Side-chain preferences of a nanobody against glucan 1,3-beta-glucosidase

The surface covered by this nanobody, on glucan 1,3-beta-glucosidase from Rotaria sp. Silwood1, included a tryptophan and methionine patch, an acidic helix beside a hydrophobic strand, and a largely nonpolar loop. All structures were predictions, and effects on binding were judged from those computed complexes without any measurement.

Target sequence: MQGVNLGGWLVAENWMTKGSPAWNGVPDEIAHKGEYQTMQYLGHAKGDDQFKQHRDSYITEQDFHDISAAKMNTVRIPVGYWITGFDKSGGSDSNGWRMFAPNAINYLDRAIREWAPRNNLVVLISFHAAKGSQNGMDHSASSDPGKSHWGNYPENVRNTLDAVEWLARRYNGDAAFLGIGLLNEPSGIFFAL

Starting nanobody: DVQLVESGGGLVQAGGSLRLSCAASGFTFSDYFMYWGRQAPGKGREWVSFINPGGDGTAYASSVKGRFTISRDNAKNTLYLQMNNLKPEDTALYYCAKDLRPHKHIGPASWGQGTQVTVSS

Predicted complex (target, then binder):
């Protein structure tokens, strides 16, 4: 299996995407904290449009074509827990997912159902930004959120299991869907030789 | 033609330091994410570090974090890896690479020939 990891796309990271419209008008100290704090600063009226522009332009079908032309067969797509549009975990902050810009699922749908099959690629979903990790100082998406805090909060574990089940049911019938990884690794980069 | 030429490898005692360089040509160096990877004899290739086009954003594999520092000089089209507190398990052929696409973090696509680093106990 030879693949790439599409970091910075559906889990936006300022340092990976410095020129992205997602960060327009956002002080660096807020943008460095990620999408949650950026949306809190911008508000939905402005932030939704900025993150839509980011998602529309940062990764496109042309990138899938170029990945395939480079003799790769797998694309790993990091996602955050907010992609499902719900949190049924029953714990505190059950509405925290609403702070993120909506409709990220539409991009994952297109990648799995259209872009990947057209380009002879398969998709591994990486459940990278779990509930409880994205608000974090030292528990940002790039840290190991399950090591010290994630596993100690049953609602975060339940949210992760609910989200994984929902995504698996959604894509189980899609030929390009390879699977879902619960990856605690800060960065999962595949090298091609 | 894209060319990436690594240098600065060698034999060093455990606890020592080396600085690797990667001279880049044939593309607009400052537009790309750049990578260091390594391959020990008889083992698969593993990633080591990467750096954004501006040089202010970096990431490291857990095995090297705190010991290795990636940097770049966009005026000289050169990528660097400062390796400190070297261990025998760091022995490998070290490669640099450029990303598949400018201004995106897709993944390494073009590789150099590598420079050997050997760490004796």
């Amino acid at each position: 299996m030879q693949g790439v990891n599409l970091g910075g796309w559906l889990v936006a990271e300022n340092w990976m995407t410095k020129g992205s419209p997602a960060w327009n008008g956002v002080p660096d100290e807020i943008a460095h904290k990620g999408e949650y704090q950026t949306m809190q600063y911008l508000g939905h009226a402005k932030g939704d449009d900025q993150f839509k522009q980011h998602r529309d332009s940062y990764i496109t079908e042309q990138d899938f074509h170029d990945i395939s032309a480079a003799k790769m067969n797998t694309v790993r797509i990091p996602v955050g827990y907010w992609i499902t549009g719900f949190d049924k975990s029953g714990g505190s902050d059950s509405n925290g997912w609403r702070m993120f810009a909506p409709n990220a699922i539409n991009y994952l749908d297109r990648a799995i159902r259209e872009w990947a099959p057209r380009n002879n690629l398969v998709v591994l979903i990486s459940f990278h930004a779990a509930k409880g990790s994205q608000n974090g100082m030292d528990h940002s998406a790039s840290s190991d959120p399950g090591k010290s805090h994630w596993g100690n909060y049953p609602e975060n574990v339940r949210n992760t299991l609910d989200a994984v089940e929902w995504l698996a049911r959604r894509y189980n019938g899609d030929a390009a869907f390879l699977g879902i990884g619960l990856l605690n690794e800060p960065s999962g980069i595949f090298f091609a030789l | 033609d894209v060319q990436l030429v690594e240098s600065g490898g060698g034999l060093v005692q455990a606890g020592g330091s080396l600085r690797l360089s990667c001279a880049a040509s044939g593309f607009t160096f400052s537009d790309y994410f750049m990578y260091w990877g390594r391959q020990a004899p008889g083992k698969g290739r593993e990633w080591v570090s990467f750096i954004n086009p501006g040089g202010d954003g970096t990431a490291y594999a857990s095995s090297v974090k705190g010991r290795f520092t990636i940097s770049r000089d966009n005026a000289k089209n050169t990528l660097y890896l400062q390796m400190n507190n070297l261990k025998p398990e760091d022995t490998a052929l070290y490669y640099c690479a450029k990303d598949l696409r400018p201004h995106k973090h897709i993944g390494p696509a073009s590789w150099g020939q590598g420079t050997q680093v050997t760490v004796s106990s």

Residues were numbered sequentially along each chain, without an antibody scheme. Initially, binder F33 in CDR1 and F50 in CDR2 covered target W15 and M16, CDR3 lay along the acidic helix and strand, and framework residues met target F191. Each mutant was made from and compared with the parent sequence, meaning the best design so far.

1. With T58L and H105Y, the mutant roughly matched the parent sequence in silico and was not kept. Binder position 58 still only grazed target W15. Y105 retained the histidine's contacts with target M16 and Y58 and added target G7, while binder R45 stopped packing against target F191 and L193.

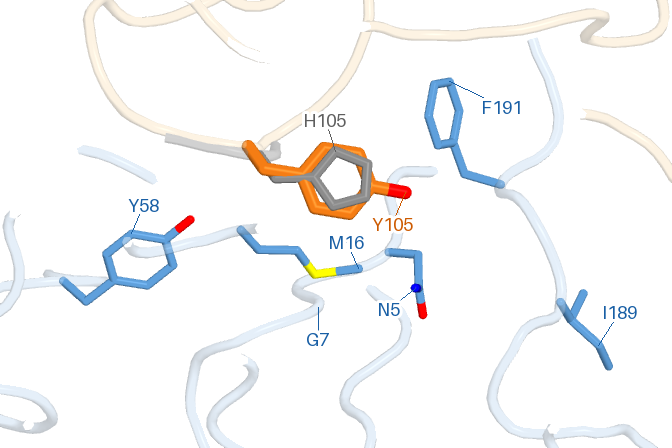
H105Y near target G7, M16 and Y58, with the old side chain gray, the new one orange and target residues blue. Throughout, dashed lines are the polar contacts of just the one model drawn; only those that persist from model to model count as bonds in the text.

2. F33W and K104W together underperformed in silico. Binder F33 had covered target W15 and M16, and K104 had bonded to target D63 and the Y58 backbone. The mutant could not be placed reliably, but tryptophan cannot supply lysine's salt bridge.

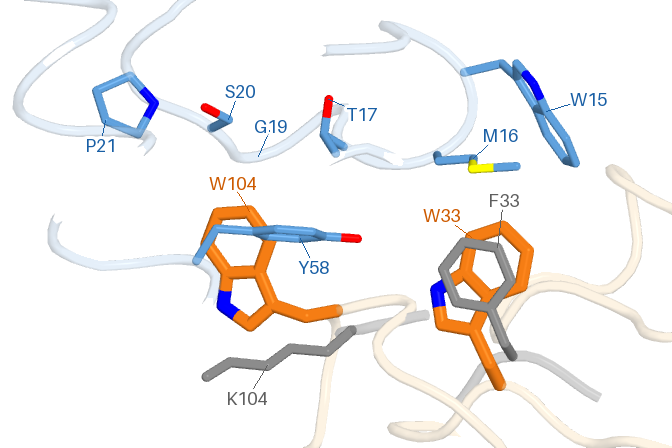
F33W and K104W with target W15, M16 and Y58.

3. The CDR2 mutant N52Y with G57R underperformed in silico. Binder N52 had hydrogen-bonded to the backbone of target W15, a residue G57 scarcely reached. No dependable pose emerged to explain the decline.

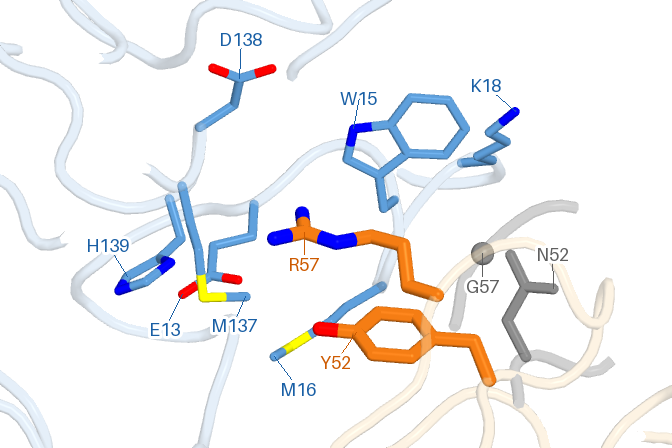
N52Y and G57R with target W15, K18 and D138.

4. R101N with K104F underperformed severely in silico. Binder R101 had formed salt bridges with target D63 and D66, and K104 with D63. The new pose was uncertain, but removing both positive charges facing the acidic helix was a plausible cause.

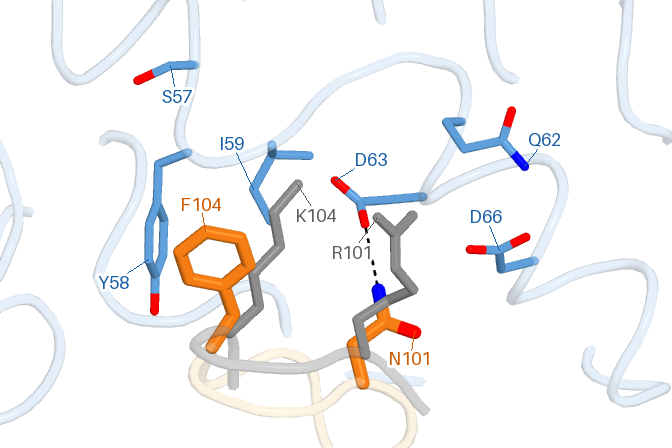
R101N and K104F with target Y58, D63 and D66.

5. T58A with R101K greatly outperformed the parent sequence in silico, and both mutations were carried forward. Like the arginine, K101 bridged target D63 and D66; like the threonine, A58 only brushed target W15. Binder R45 lost target L193, and binder H105 lost target M16. These contacts did not explain the gain, and neither mutation could be credited alone.

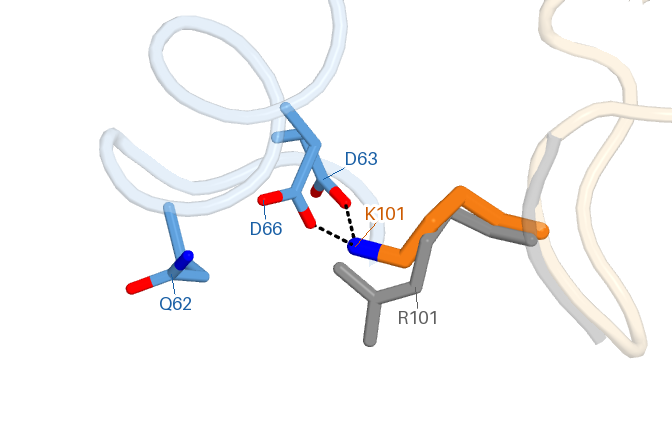
R101K beside target Q62, D63 and D66.

6. The mutant carrying N52E and L100F underperformed in silico. E52 traded the hydrogen bond to the target W15 backbone for a salt bridge with target K18. F100 kept leucine's packing against target D66 and I67 and added A70. The lost bond or the bulkier ring may have outweighed these additions.

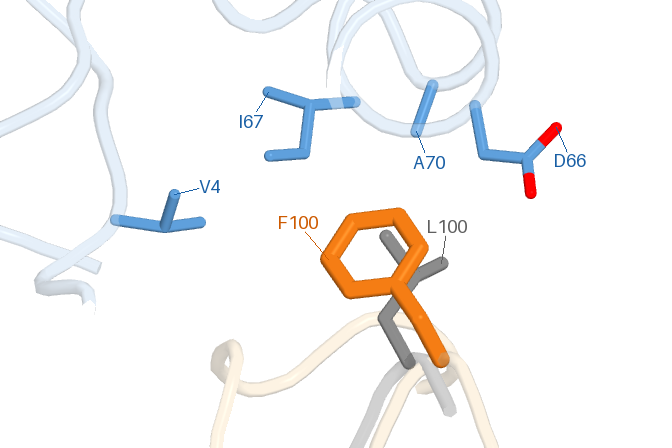
L100F beside target D66, I67 and A70.

7. N52F and H105M underperformed by a wide margin in silico. F52 still lay against target W15 but no longer bonded to its backbone. M105 gave up the backbone hydrogen bond to target Y58 and met target W15 and G188. Binder F33 also lost target M16, and binder D56 lost target K18, suggesting a wider disturbance.

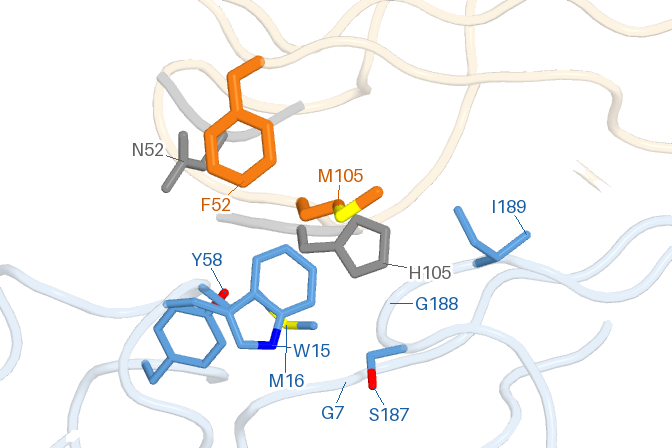
N52F and H105M with target W15, Y58 and G188.

8. Combining L100D with K104N gave a mutant that underperformed heavily in silico. Binder L100 had rested on target D66 and I67, and K104 had paired with target D63. There was no trustworthy pose, though adding negative charge and removing positive charge probably suited this acidic helix poorly.

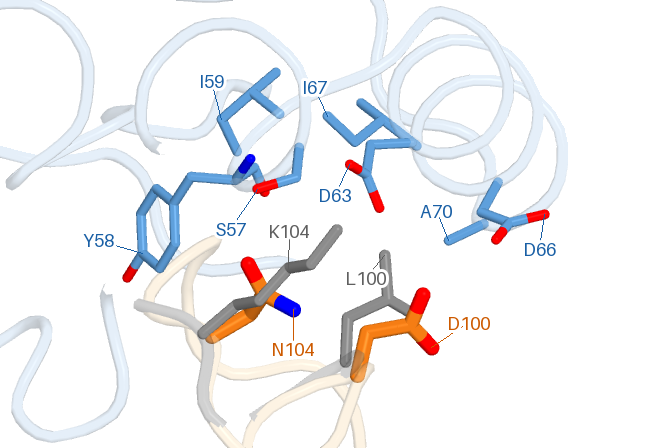
L100D and K104N, laid onto the earlier design's pose, with target Y58, D63, D66 and I67.

9. G57L plus I106M underperformed in silico. L57 packed against target W15, which glycine had hardly touched. M106 kept isoleucine's contacts with target V4, L6 and I67, adding D63 and a backbone bond to N5. However, binder N52 lost target W15 and binder L100 lost target D66, so the new contacts may have displaced useful ones.

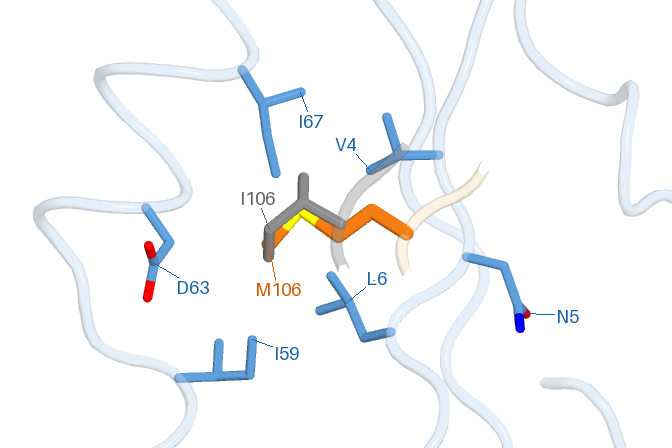
I106M among target V4, N5, L6, D63 and I67.

10. Paired with L100H, G57L strongly underperformed in silico. The model gave no reliable placement. Since G57L also appeared in mutant 9, suspicion fell on polar histidine replacing leucine against target D66 and I67, although that mutation was not isolated.

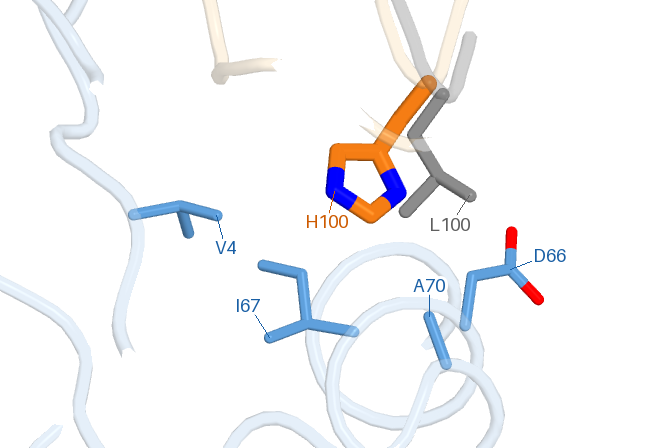
L100H with target D66, I67 and A70.

11. F50H and P108L jointly underperformed in silico. Where proline had only skimmed target M72, L108 packed against target V4, I67, A70 and M72. H50, however, kept only target W15 from phenylalanine's contacts with W15, M16 and S187, and binder L100 lost target I67. Poorer cover of the hydrophobic patch may have dominated.

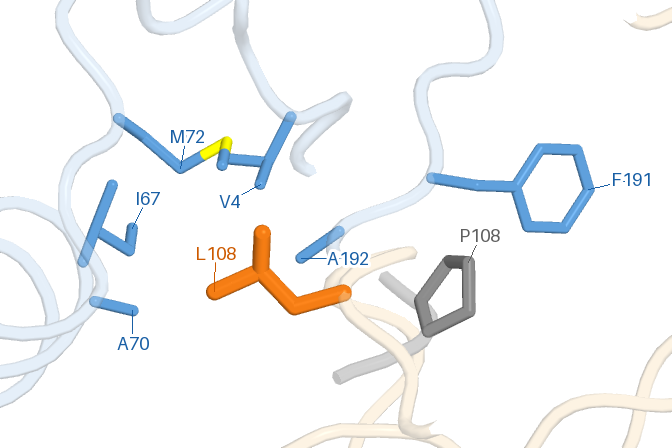
P108L among target V4, I67, A70 and M72.

12. K104R with H105A underperformed sharply in silico. In a shifted pose, R104 bridged target D63 and D66 and A105 met target I189, but both positions lost their hydrogen bonds to target Y58. Binder L100 left the helix and K101 lost target D63. Conserving charge was apparently insufficient to hold CDR3 in place.

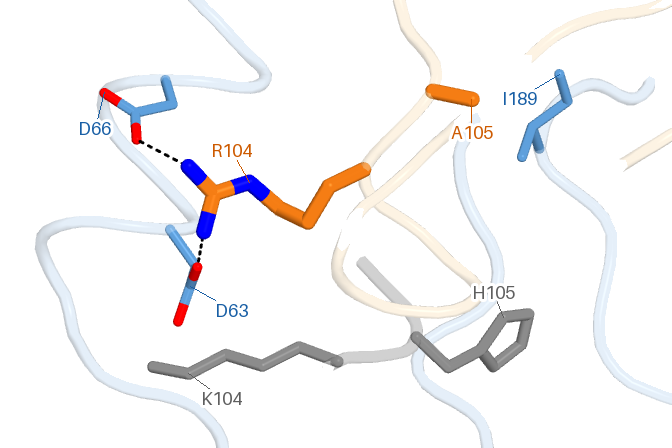
K104R and H105A with target D63, D66 and I189, the old binder laid onto the new pose.

13. With K101R and H105Q, the nanobody underperformed in silico. Q105 kept the bond to target Y58, gained hydrogen bonds to the target N5 and G7 backbones, and touched target M16. R101 bridged only target D66, whereas lysine had also reached D63, a loss that perhaps outweighed the extra bonds.

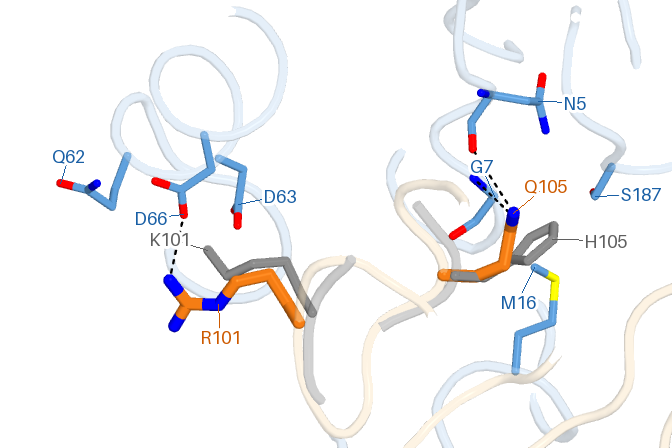
K101R and H105Q with target N5, G7, D63 and D66.

14. A59Y with K101Y underperformed greatly in silico. The pose moved, although binder position 59 stayed against target W15. Y101 replaced lysine's salt bridges to target D63 and D66 with hydrogen bonds and packing, probably a poor substitute for charge.

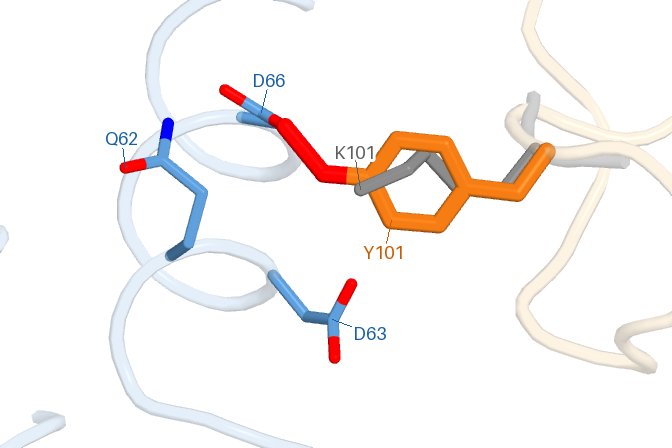
K101Y beside target Q62, D63 and D66.

15. The N52V and K101R mutant underperformed severely in silico. The binder shifted, and neither new residue held a stable contact, whereas N52 had engaged target W15 and K101 the target's D63 and D66. Valine's inability to form a side-chain hydrogen bond may have contributed.

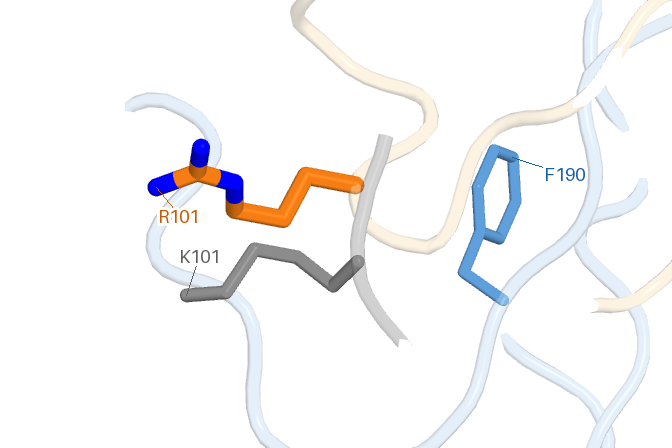
K101R with target F190, the old binder laid onto the new pose.

16. Together, K101R and P108F underperformed in silico. R101 preserved the salt bridges to target D63 and D66, and F108, like proline, hardly reached target M72. Binder H105 gained target G7 and M16, and I106 gained a backbone bond to target N5, so the contacts left the decline unexplained.

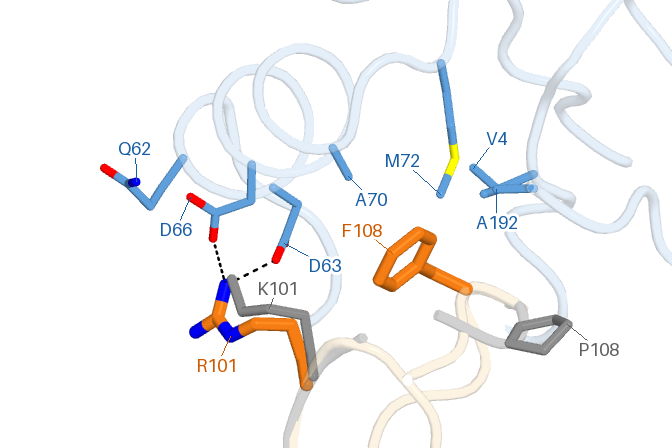
K101R and P108F with target D63, D66 and M72.

17. G57R with H103D outperformed the parent sequence in silico, and both were kept. Where glycine had made little contact, R57 lay against target W15 and formed a salt bridge with target D138. Binder H103 had grazed target M16 and Y58; D103 grazed only Y58. Binder H105 gained target G7 and M16, while N52 lost its hydrogen bond to target W15. Arginine's long stem and charged tip plausibly helped, but G57R had also appeared in underperforming mutant 3, so its partner mutation evidently mattered.

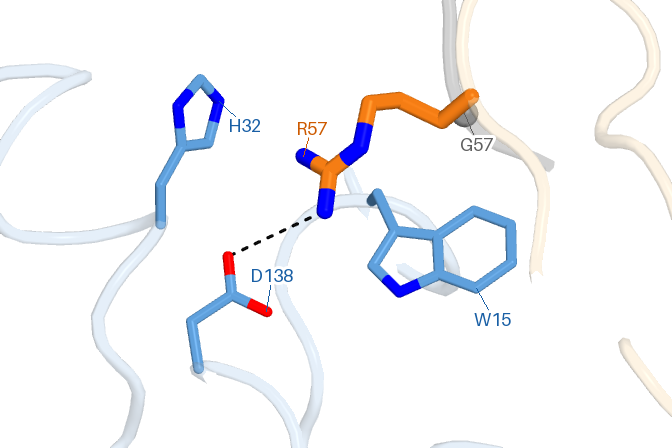
G57R with target W15, H32 and D138.

Mutant 17 was the best design overall. It carried G57R, T58A, R101K and H103D, far outperformed the starting nanobody in silico, and had a confidently predicted interface.

Final sequence: DVQLVESGGGLVQAGGSLRLSCAASGFTFSDYFMYWGRQAPGKGREWVSFINPGGDRAAYASSVKGRFTISRDNAKNTLYLQMNNLKPEDTALYYCAKDLKPDKHIGPASWGQGTQVTVSS

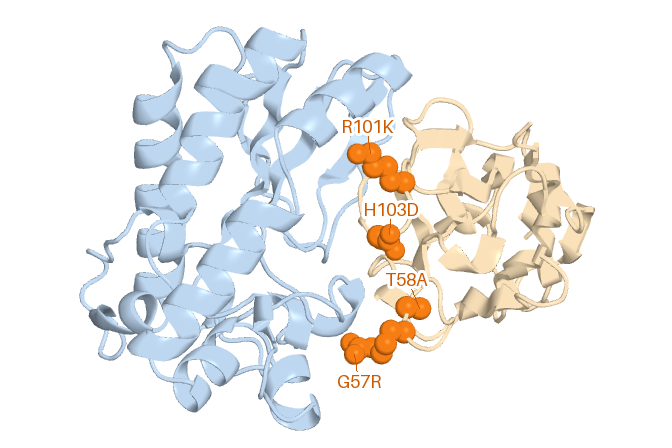
The final complex, with the target pale blue, the binder pale orange and side chains differing from the start as orange spheres.

Against this target, the predictions favored positive charge facing target D63 and D66, best supplied by lysines at binder 101 and 104. Beside them, aliphatic binder residues L100 and I106 covered target I67, with I106 also reaching the strand, while binder K104, H105 and G107 hydrogen-bonded to target Y58, G7 and N5. Over target W15 and M16, the favored design kept phenylalanines at binder 33 and 50, asparagine at 52, and an arginine at 57 that reached target D138. Binder Y35, W47 and P108 covered the loop around target I189.

Because mutations came in pairs, these positional preferences remained inferences. The predictions disfavored mutants with neutral residues at binder 101 or 104, polar residues at 100, replacements at 52, or larger side chains at 108. Extra contacts often failed to improve predicted binding, notably when existing ones were lost.